# Tuning a minibinder against a PadR family regulator

How can a small helical protein cover a surface that is both aromatic and positively charged? This site, on a PadR family transcriptional regulator from Planctomycetota, combines tyrosine-rich helices with strands bearing tryptophan, arginine and lysine. A binder must pack against the rings without leaving nearby charges unpaired.

Target: MARRPAFDLIHGATDLLVLSILADGRAYGYAITKQLAARSEGAVRLTPGVLYPLLHKLEKQGLLLSSWETVQAEGNEDGRGRKRKWYRLSAKGRRRLEQRAAAHRAYQAVIESFLPRPKEEAG

Starting binder, 75 residues: SEEETDSEEEKIFDKMEKYYDEFWNFLEQLFDSVNNSSDWDGRSKSFSSLILRAFEPFYYYMQFLREFIEIEEDD

Backbone model:
Amino acid sequence: MARRPAFDLIHGATDLLVLSILADGRAYGYAITKQLAARSEGAVRLTPGVLYPLLHKLEKQGLLLSSWETVQAEGNEDGRGRKRKWYRLSAKGRRRLEQRAAAHRAYQAVIESFLPRPKEEAG
Amino acid sequence: SEEETDSEEEKIFDKMEKYYDEFWNFLEQLFDSVNNSSDWDGRSKSFSSLILRAFEPFYYYMQFLREFIEIEEDD
Repeated sequence: MARRPAFDLIHGATDLLVLSILADGRAYGYAITKQLAARSEGAVRLTPGVLYPLLHKLEKQGLLLSSWETVQAEGNEDGRGRKRKWYRLSAKGRRRLEQRAAAHRAYQAVIESFLPRPKEEAG
Repeated sequence: SEEETDSEEEKIFDKMEKYYDEFWNFLEQLFDSVNNSSDWDGRSKSFSSLILRAFEPFYYYMQFLREFIEIEEDD
């Protein structure tokens, strides 16, 4: 982990973040990583070696649905259309996200009640 | 660099996902073949074929992962 402090703060939180991205709409793997980085200001950066096993796990659990689509990206044909896998939340996935988010918020509220208050920064 | 919408990194991600998915699909077929022990003659032939077909996508997945790591290490 280069500049920022180590980010594996919580096990399972990565699952929650990915589900949260997909709650806003379907996305493919690279788009998920970009949105995670953008919403976290670079703190959450998943490599393909972490991302795709995670997506596979979530799909096997029935939390994601996927479909393959042909990419029409460049004006130069490479002889074979490139396929792209799109993910979206299943109904089970959306329920799991809501449950996990509520539990996380409750847990965080307890933790926050014990921490020193942040400066008047603008919280 | 192309003027297309997809970046070079984006194309690498798409390819790695494809090979990762193909690898797991073949692995699942392999495990199903092994667990269906009622056909030993077909099992042996099917097992070898699935192993060979799984190696190719896994090899490409690892190759692209190495390229991604090298790009990330420019810092």

All structures here, and all verdicts on whether binding rises, falls or holds, come from computation rather than measurement. Every mutation is in the binder, and each mutant is compared with the parent sequence, the best design up to that point.

## Tyrosine in place of Asp14, leucine in place of Glu17

In the first helix, Asp14 forms salt bridges with target Arg82 and Arg84. Glu17 packs against target Tyr52, Lys85 and Tyr87, hydrogen-bonding to the last. Is this mutant predicted to bind more strongly?

No, it appears weaker, with no reliable pose. Removing two acids beside basic strands may cost attraction, though their effects cannot be separated.

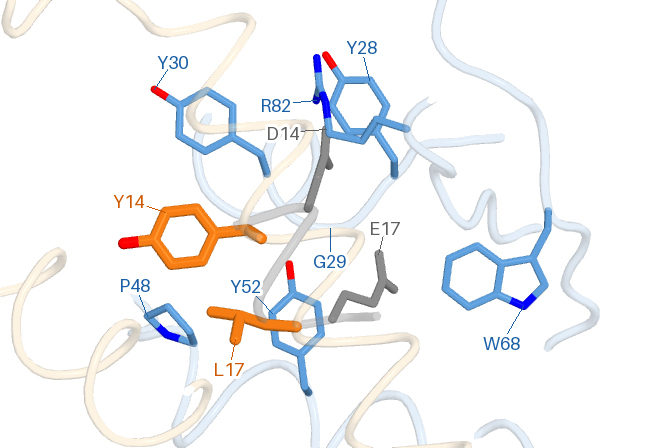
Tyr14 and Leu17 overlaid on the parent's pose near target Tyr52, Trp68 and Arg82, with old side chains gray, new ones orange and target residues blue. In every panel, a dashed line is a polar contact in that particular model; the text counts only contacts that most of the models share.

## Arginine in place of Phe13, phenylalanine in place of Met16, asparagine in place of Phe68

Phe13 nestles among target Tyr30, Thr33, Pro48, Leu51 and Tyr52. Met16 and the second helix's Phe68 also touch that proline, and Phe68 reaches target Thr47. Are these mutations favourable or unfavourable for binding?

Unfavourable, by prediction. The binder finds no convincing placement, perhaps because a largely nonpolar patch now faces charged and polar groups.

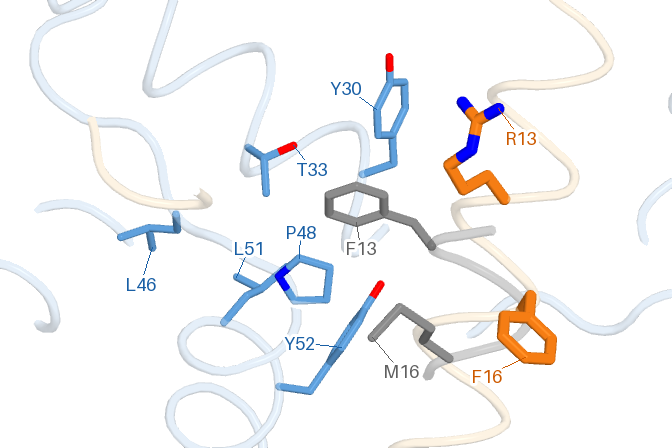
Arg13 and Phe16 overlaid on the parent's pose near target Tyr30, Pro48 and Tyr52.

## Glutamate in place of Asp6, leucine in place of Glu17

Asp6, in the opening loop, pairs with target Arg82 and Arg84, while Glu17 lies against target Tyr52, Lys85 and Tyr87. Would you expect a stronger or weaker binder?

Weaker, in the prediction, and the pose is uncertain. Leucine recurs from the first mutant and may fit poorly beside polar groups, but it is never tested alone.

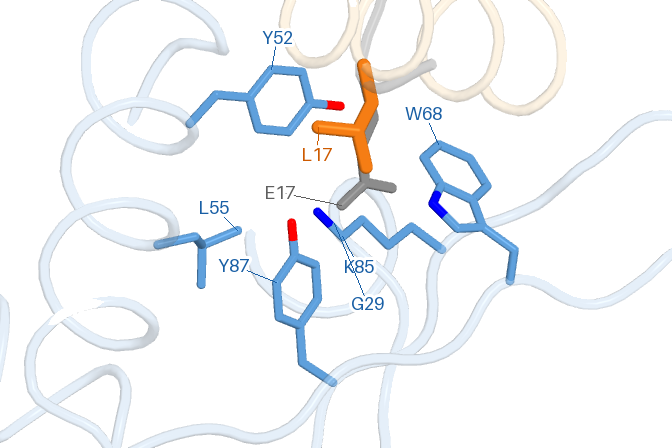
Leu17 with target Tyr52, Lys85 and Tyr87.

## Arginine in place of Glu9, proline in place of Glu17

Both glutamates belong to the first helix and hydrogen-bond to target tyrosines, Glu9 to Tyr30 and Glu17 to Tyr87. Is this an improvement or a regression?

A predicted regression, with no dependable pose. Proline probably disrupts the helix, and arginine brings positive charge toward an already basic site.

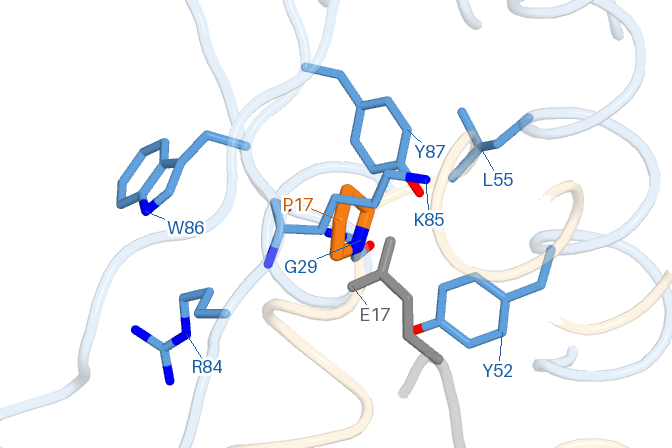
Pro17 overlaid on the parent's pose near target Tyr52, Lys85 and Tyr87.

## Isoleucine in place of Tyr61, tryptophan in place of Phe68

In the second helix, Tyr61 grazes target Pro48, Gly49 and Pro53, and Phe68 rests on target Thr47 and Pro48. Is tighter binding predicted?

No, binding appears weaker, and no trustworthy complex emerges. Shrinking one side chain and enlarging another may upset how this helix sits.

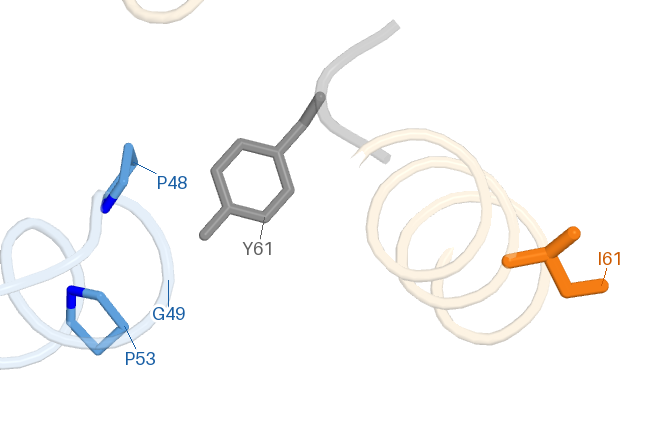
Ile61 overlaid on the parent's pose near target Pro48, Gly49 and Pro53.

## Asparagine in place of Lys15, phenylalanine in place of Lys18

Along the first helix, Lys15 has no lasting target contact and Lys18 only brushes target Trp68. Is the pair favourable or unfavourable?

Favourable, as computed, and both mutations join the parent sequence. Phe18 packs against target Trp68 and Lys83, Asn15 skims target Arg82, and Asp14 gains packing with target Arg84. The added ring and the loss of positive charge could each help.

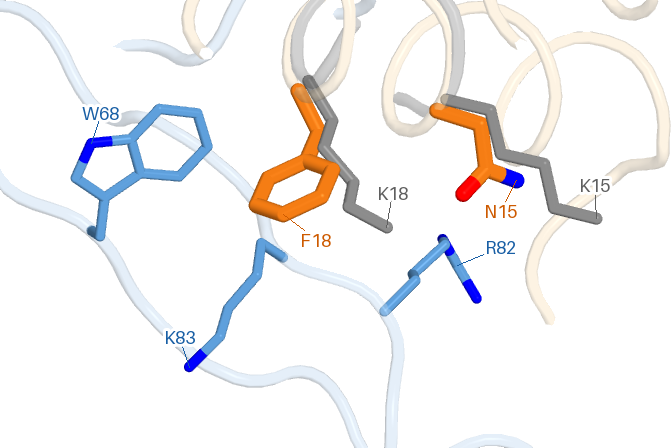
Phe18 and Asn15 with target Trp68, Arg82 and Lys83.

## Alanine in place of Glu17

This mutation alone removes the side chain that reaches target Tyr52, Lys85 and Tyr87. Would you call the result stronger or weaker?

Stronger, by prediction, so alanine stays. It touches only target Tyr52, but its neighbours gain packing: Phe13 with target Gly29, Met16 with target Tyr52, and Asp21 with target Lys85. A small, helix-friendly residue seems to let the surfaces settle closer, outweighing the lost hydrogen bond.

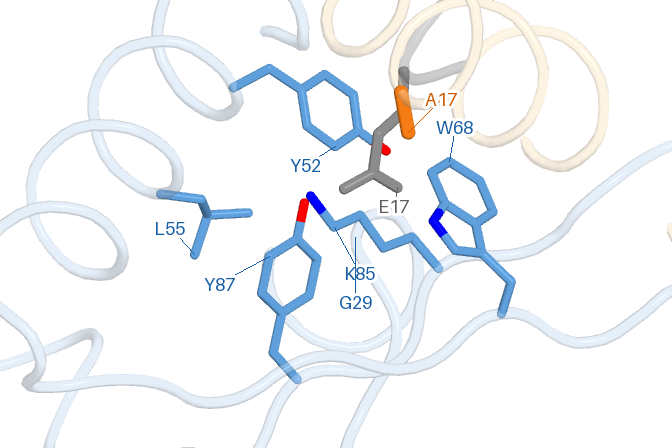
Ala17 with target Tyr52, Lys85 and Tyr87.

## Phenylalanine in place of Asp6, aspartate in place of Glu22

The loop's Asp6 packs against target Arg82 and pairs with it and Arg84. Glu22, in the first helix, has no regular target partner. Does this improve on the parent sequence or regress?

It regresses sharply in the prediction, leaving no credible pose. Phenylalanine cannot form salt bridges, and aspartate supports helices less well than glutamate; either could matter.

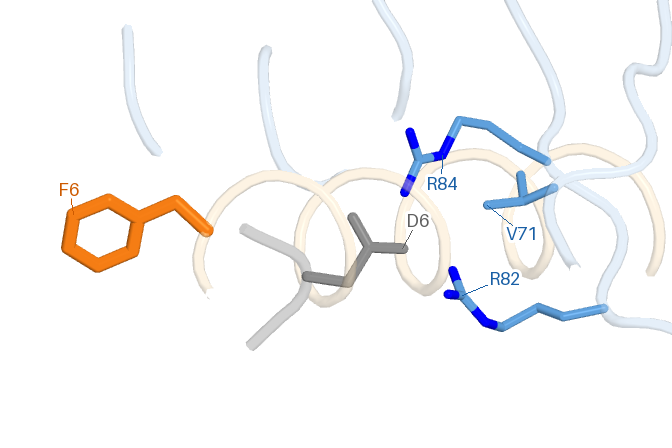
Phe6 overlaid on the parent's pose near target Val71, Arg82 and Arg84.

## Leucine in place of Lys45

Lys45, in the second helix, makes no consistent contact with the target. Is this mutant predicted to bind more strongly?

No, it appears weaker. Leucine makes no steady contact either, yet the pose shifts. Asp21 loses packing with target Lys85, and Phe68 leaves target Thr47 and Pro48. The contacts do not reveal why.

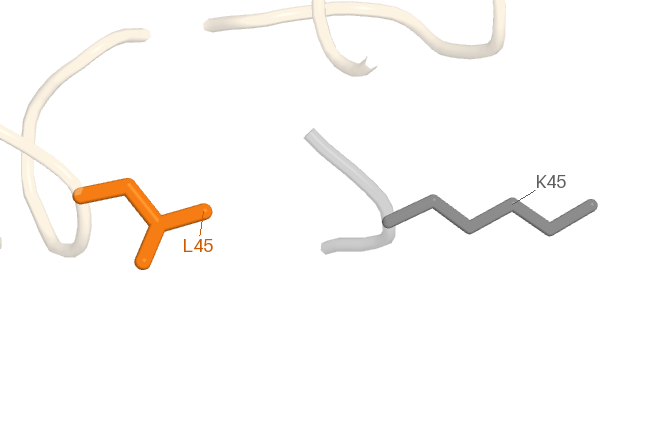
Leu45, with the parent overlaid on the mutant's pose and no target residue close enough to draw.

## Glutamate in place of Asp6, isoleucine in place of Glu10

Asp6 pairs with target Arg82 and Arg84. Glu10, early in the first helix, also pairs with that Arg84, packs against target Tyr28 and Tyr30, and hydrogen-bonds to Tyr28. Are these mutations favourable or unfavourable?

Strongly unfavourable, as modelled. Glu6 turns to target Tyr30 and Lys34, while Ile10 keeps only the tyrosine packing. Glu9 gains a hydrogen bond to target Tyr30, which apparently cannot compensate as both positions abandon the arginines.

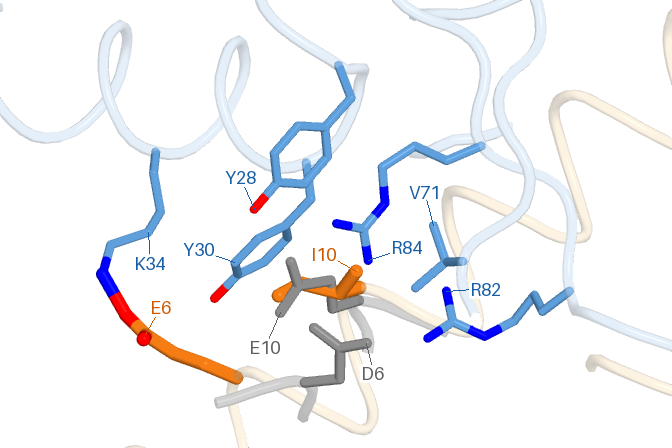
Ile10 and Glu6 with target Tyr28, Tyr30, Lys34, Arg82 and Arg84.

## Arginine in place of Ala17

Ala17 sits against target Tyr52. Would you expect this single mutation to give a stronger or weaker binder?

Much weaker, by prediction, with no reliable pose. Arginine probably crowds a spot that suits alanine and, unlike the original glutamate, would repel target Lys85.

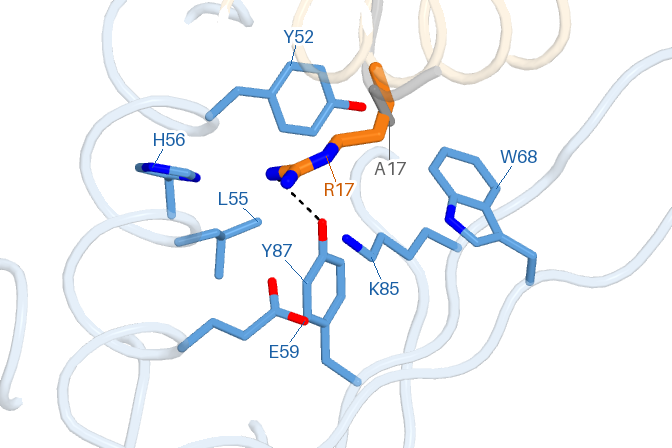
Arg17 with target Tyr52, Lys85 and Tyr87.

## Isoleucine in place of Met16, arginine in place of Trp24

In the first helix, Met16 packs against target Pro48 and Tyr52, and Trp24 against target His56. Is this mutant an improvement or a regression?

A predicted improvement, and both mutations are kept. Ile16 retains methionine's partners. Arg24 packs against and hydrogen-bonds to target His56, although it lies near the like charge of target Lys60. Binder Glu28 also gains a hydrogen bond to that histidine, and Leu65 meets target Pro48, while Asp21 loses packing with target Lys85. The new polar contacts may help, but neither mutation is isolated.

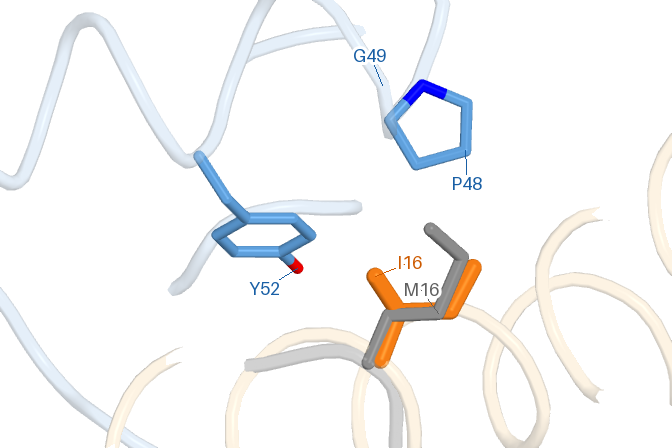
Ile16 with target Pro48, Gly49 and Tyr52.

## Leucine in place of Ile71

Ile71, late in the second helix, has no persistent target contact. Is stronger binding predicted?

No, it appears comparable, and the parent sequence stands. Leucine also stays clear of the target, so this conservative swap probably changes little.

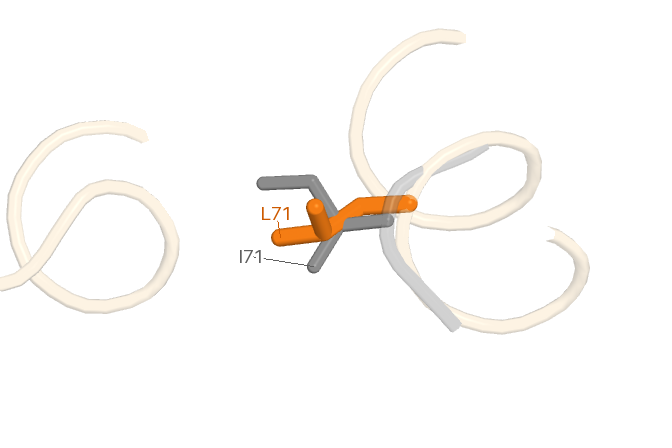
Leu71, with no target residue close enough to draw.

## Threonine in place of Asp21, aspartate in place of Glu22, lysine in place of Asn35

Of these first-helix residues, only Asp21 engages the target, packing against its Trp68 and pairing with its Lys85. Is the combination favourable or unfavourable?

Markedly unfavourable, as computed. Thr21 keeps the packing and trades the salt bridge for a hydrogen bond, while Asp22 and Lys35 remain uninvolved. Leu65 loses target Pro48, and Phe68 loses target Thr47. Aspartate at 22 has now appeared in two large setbacks, hinting at a cost to the helix without proving one.

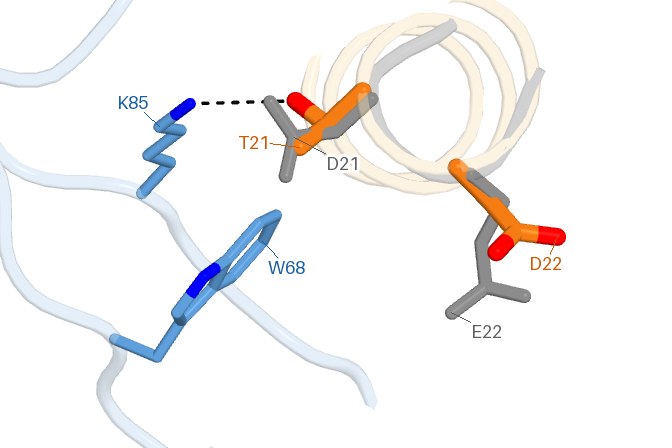
Thr21 and Asp22 with target Trp68 and Lys85.

## Isoleucine in place of Glu10, alanine in place of Lys11

Glu10 engages target Tyr28, Tyr30 and Arg84. Its neighbour Lys11 pairs with target Glu74 and packs against target Arg82. Would you expect stronger or weaker binding?

Neither; the prediction is comparable, and the mutations are not kept. Ile10 touches only target Tyr30, Ala11 still meets target Arg82, and Asp6 loses its salt bridges. Removing lysine's charge near the arginines may offset these losses. Lost salt bridges alone therefore seem insufficient to explain the earlier Ile10 mutant's large drop.

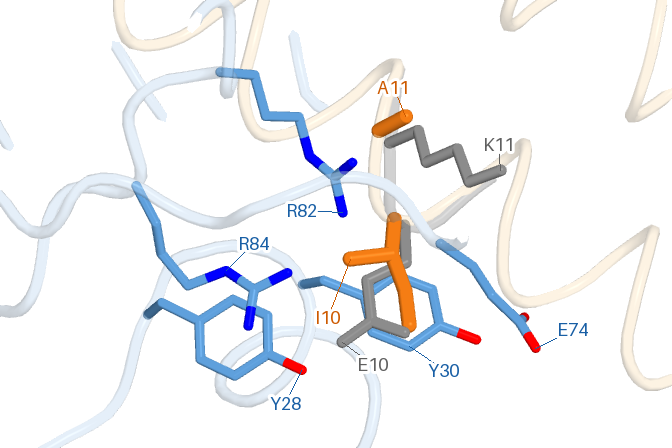
Ile10 and Ala11 with target Tyr28, Tyr30, Glu74, Arg82 and Arg84.

## Histidine in place of Phe13, threonine in place of Asp21, lysine in place of Gln63

Phe13 packs among target Gly29, Tyr30, Thr33, Pro48, Leu51 and Tyr52, with a backbone hydrogen bond to Tyr52. Asp21 meets target Trp68 and Lys85, while the second helix's Gln63 has no steady partner. Is this an improvement or a regression?

An improvement, by prediction, and all three mutations carry forward. His13 packs more narrowly, against target Tyr30, Pro48 and Tyr52, keeping the backbone bond and adding another hydrogen bond to Tyr52. Thr21 behaves as before, Lys63 stays clear, and Phe68 loses target Thr47. A polar ring may suit this pocket, though credit cannot be assigned. Thr21 is evidently tolerable, so its earlier companions become more suspect.

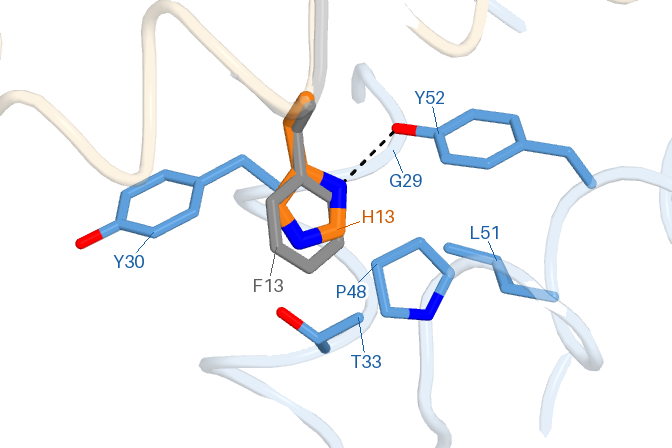
His13 with target Tyr30, Pro48 and Tyr52.

## Valine in place of Glu4, isoleucine in place of Glu9

Glu4, in the opening loop, has no stable target contact, while Glu9 lies against target Tyr30. Is this mutant predicted to bind more strongly?

No, it appears far weaker, with no convincing pose. Losing negative charge may reduce attraction to the basic site, but the contacts cannot settle this.

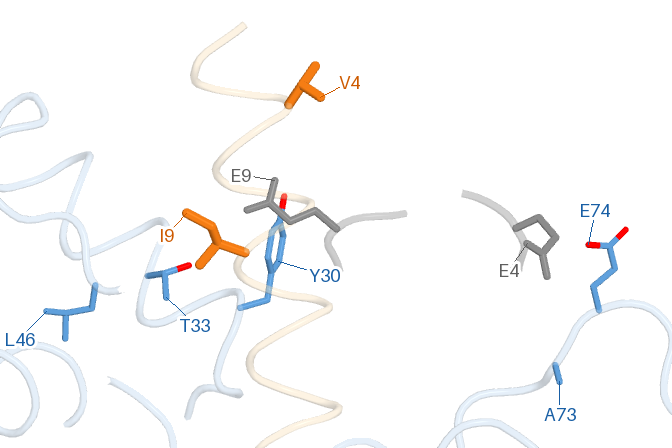
Ile9 and Val4 overlaid on the parent's pose near target Tyr30, Thr33 and Glu74.

## What this target wants from a binder

The best design is the mutant that adds His13, Thr21 and Lys63, retaining Asn15, Ile16, Ala17, Phe18 and Arg24. It is predicted to bind far better than the start, with a confidently modelled interface.

Final binder: SEEETDSEEEKIHDNIAFYYTEFRNFLEQLFDSVNNSSDWDGRSKSFSSLILRAFEPFYYYMKFLREFIEIEEDD

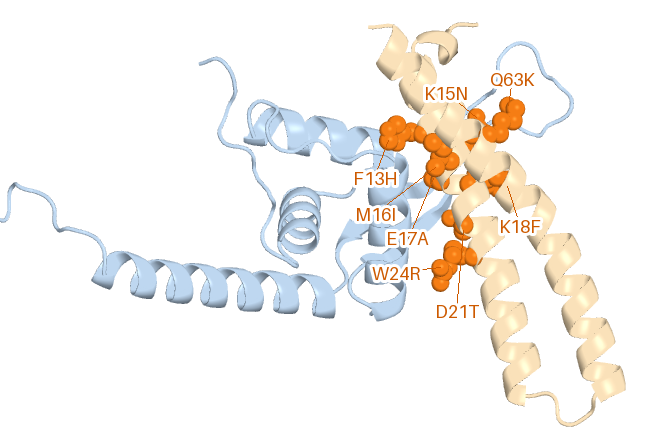
The final complex, with the target pale blue, the binder pale orange and side chains that differ from the start as orange spheres.

The predictions favor a first helix that carries most of the interface. Around target Tyr52 and Pro48, they favor a ring at binder position 13, a nonpolar side chain at 16 and, most clearly, a small residue at 17. The second helix's Leu65 and Phe68 also cover that proline. Binder Phe18 and Thr21 suit target Trp68, with threonine also hydrogen-bonding to target Lys85.

At either end, the predictions favor polar partners. Acids at binder positions 6, 10 and 14 face target Arg82 and Arg84, although those at 6 and 10 can lose their salt bridges without an evident cost in one mutant. Binder Glu9 rests on target Tyr30, Arg24 and Glu28 bond to target His56, and that glutamate pairs with target Lys60.

The clearest mutations to avoid are arginine at 17 and leucine at 45, each tested alone. With less certainty, the predictions also discourage leucine or proline at 17, aspartate at 22, and replacing Asp6, Glu9 or Phe68.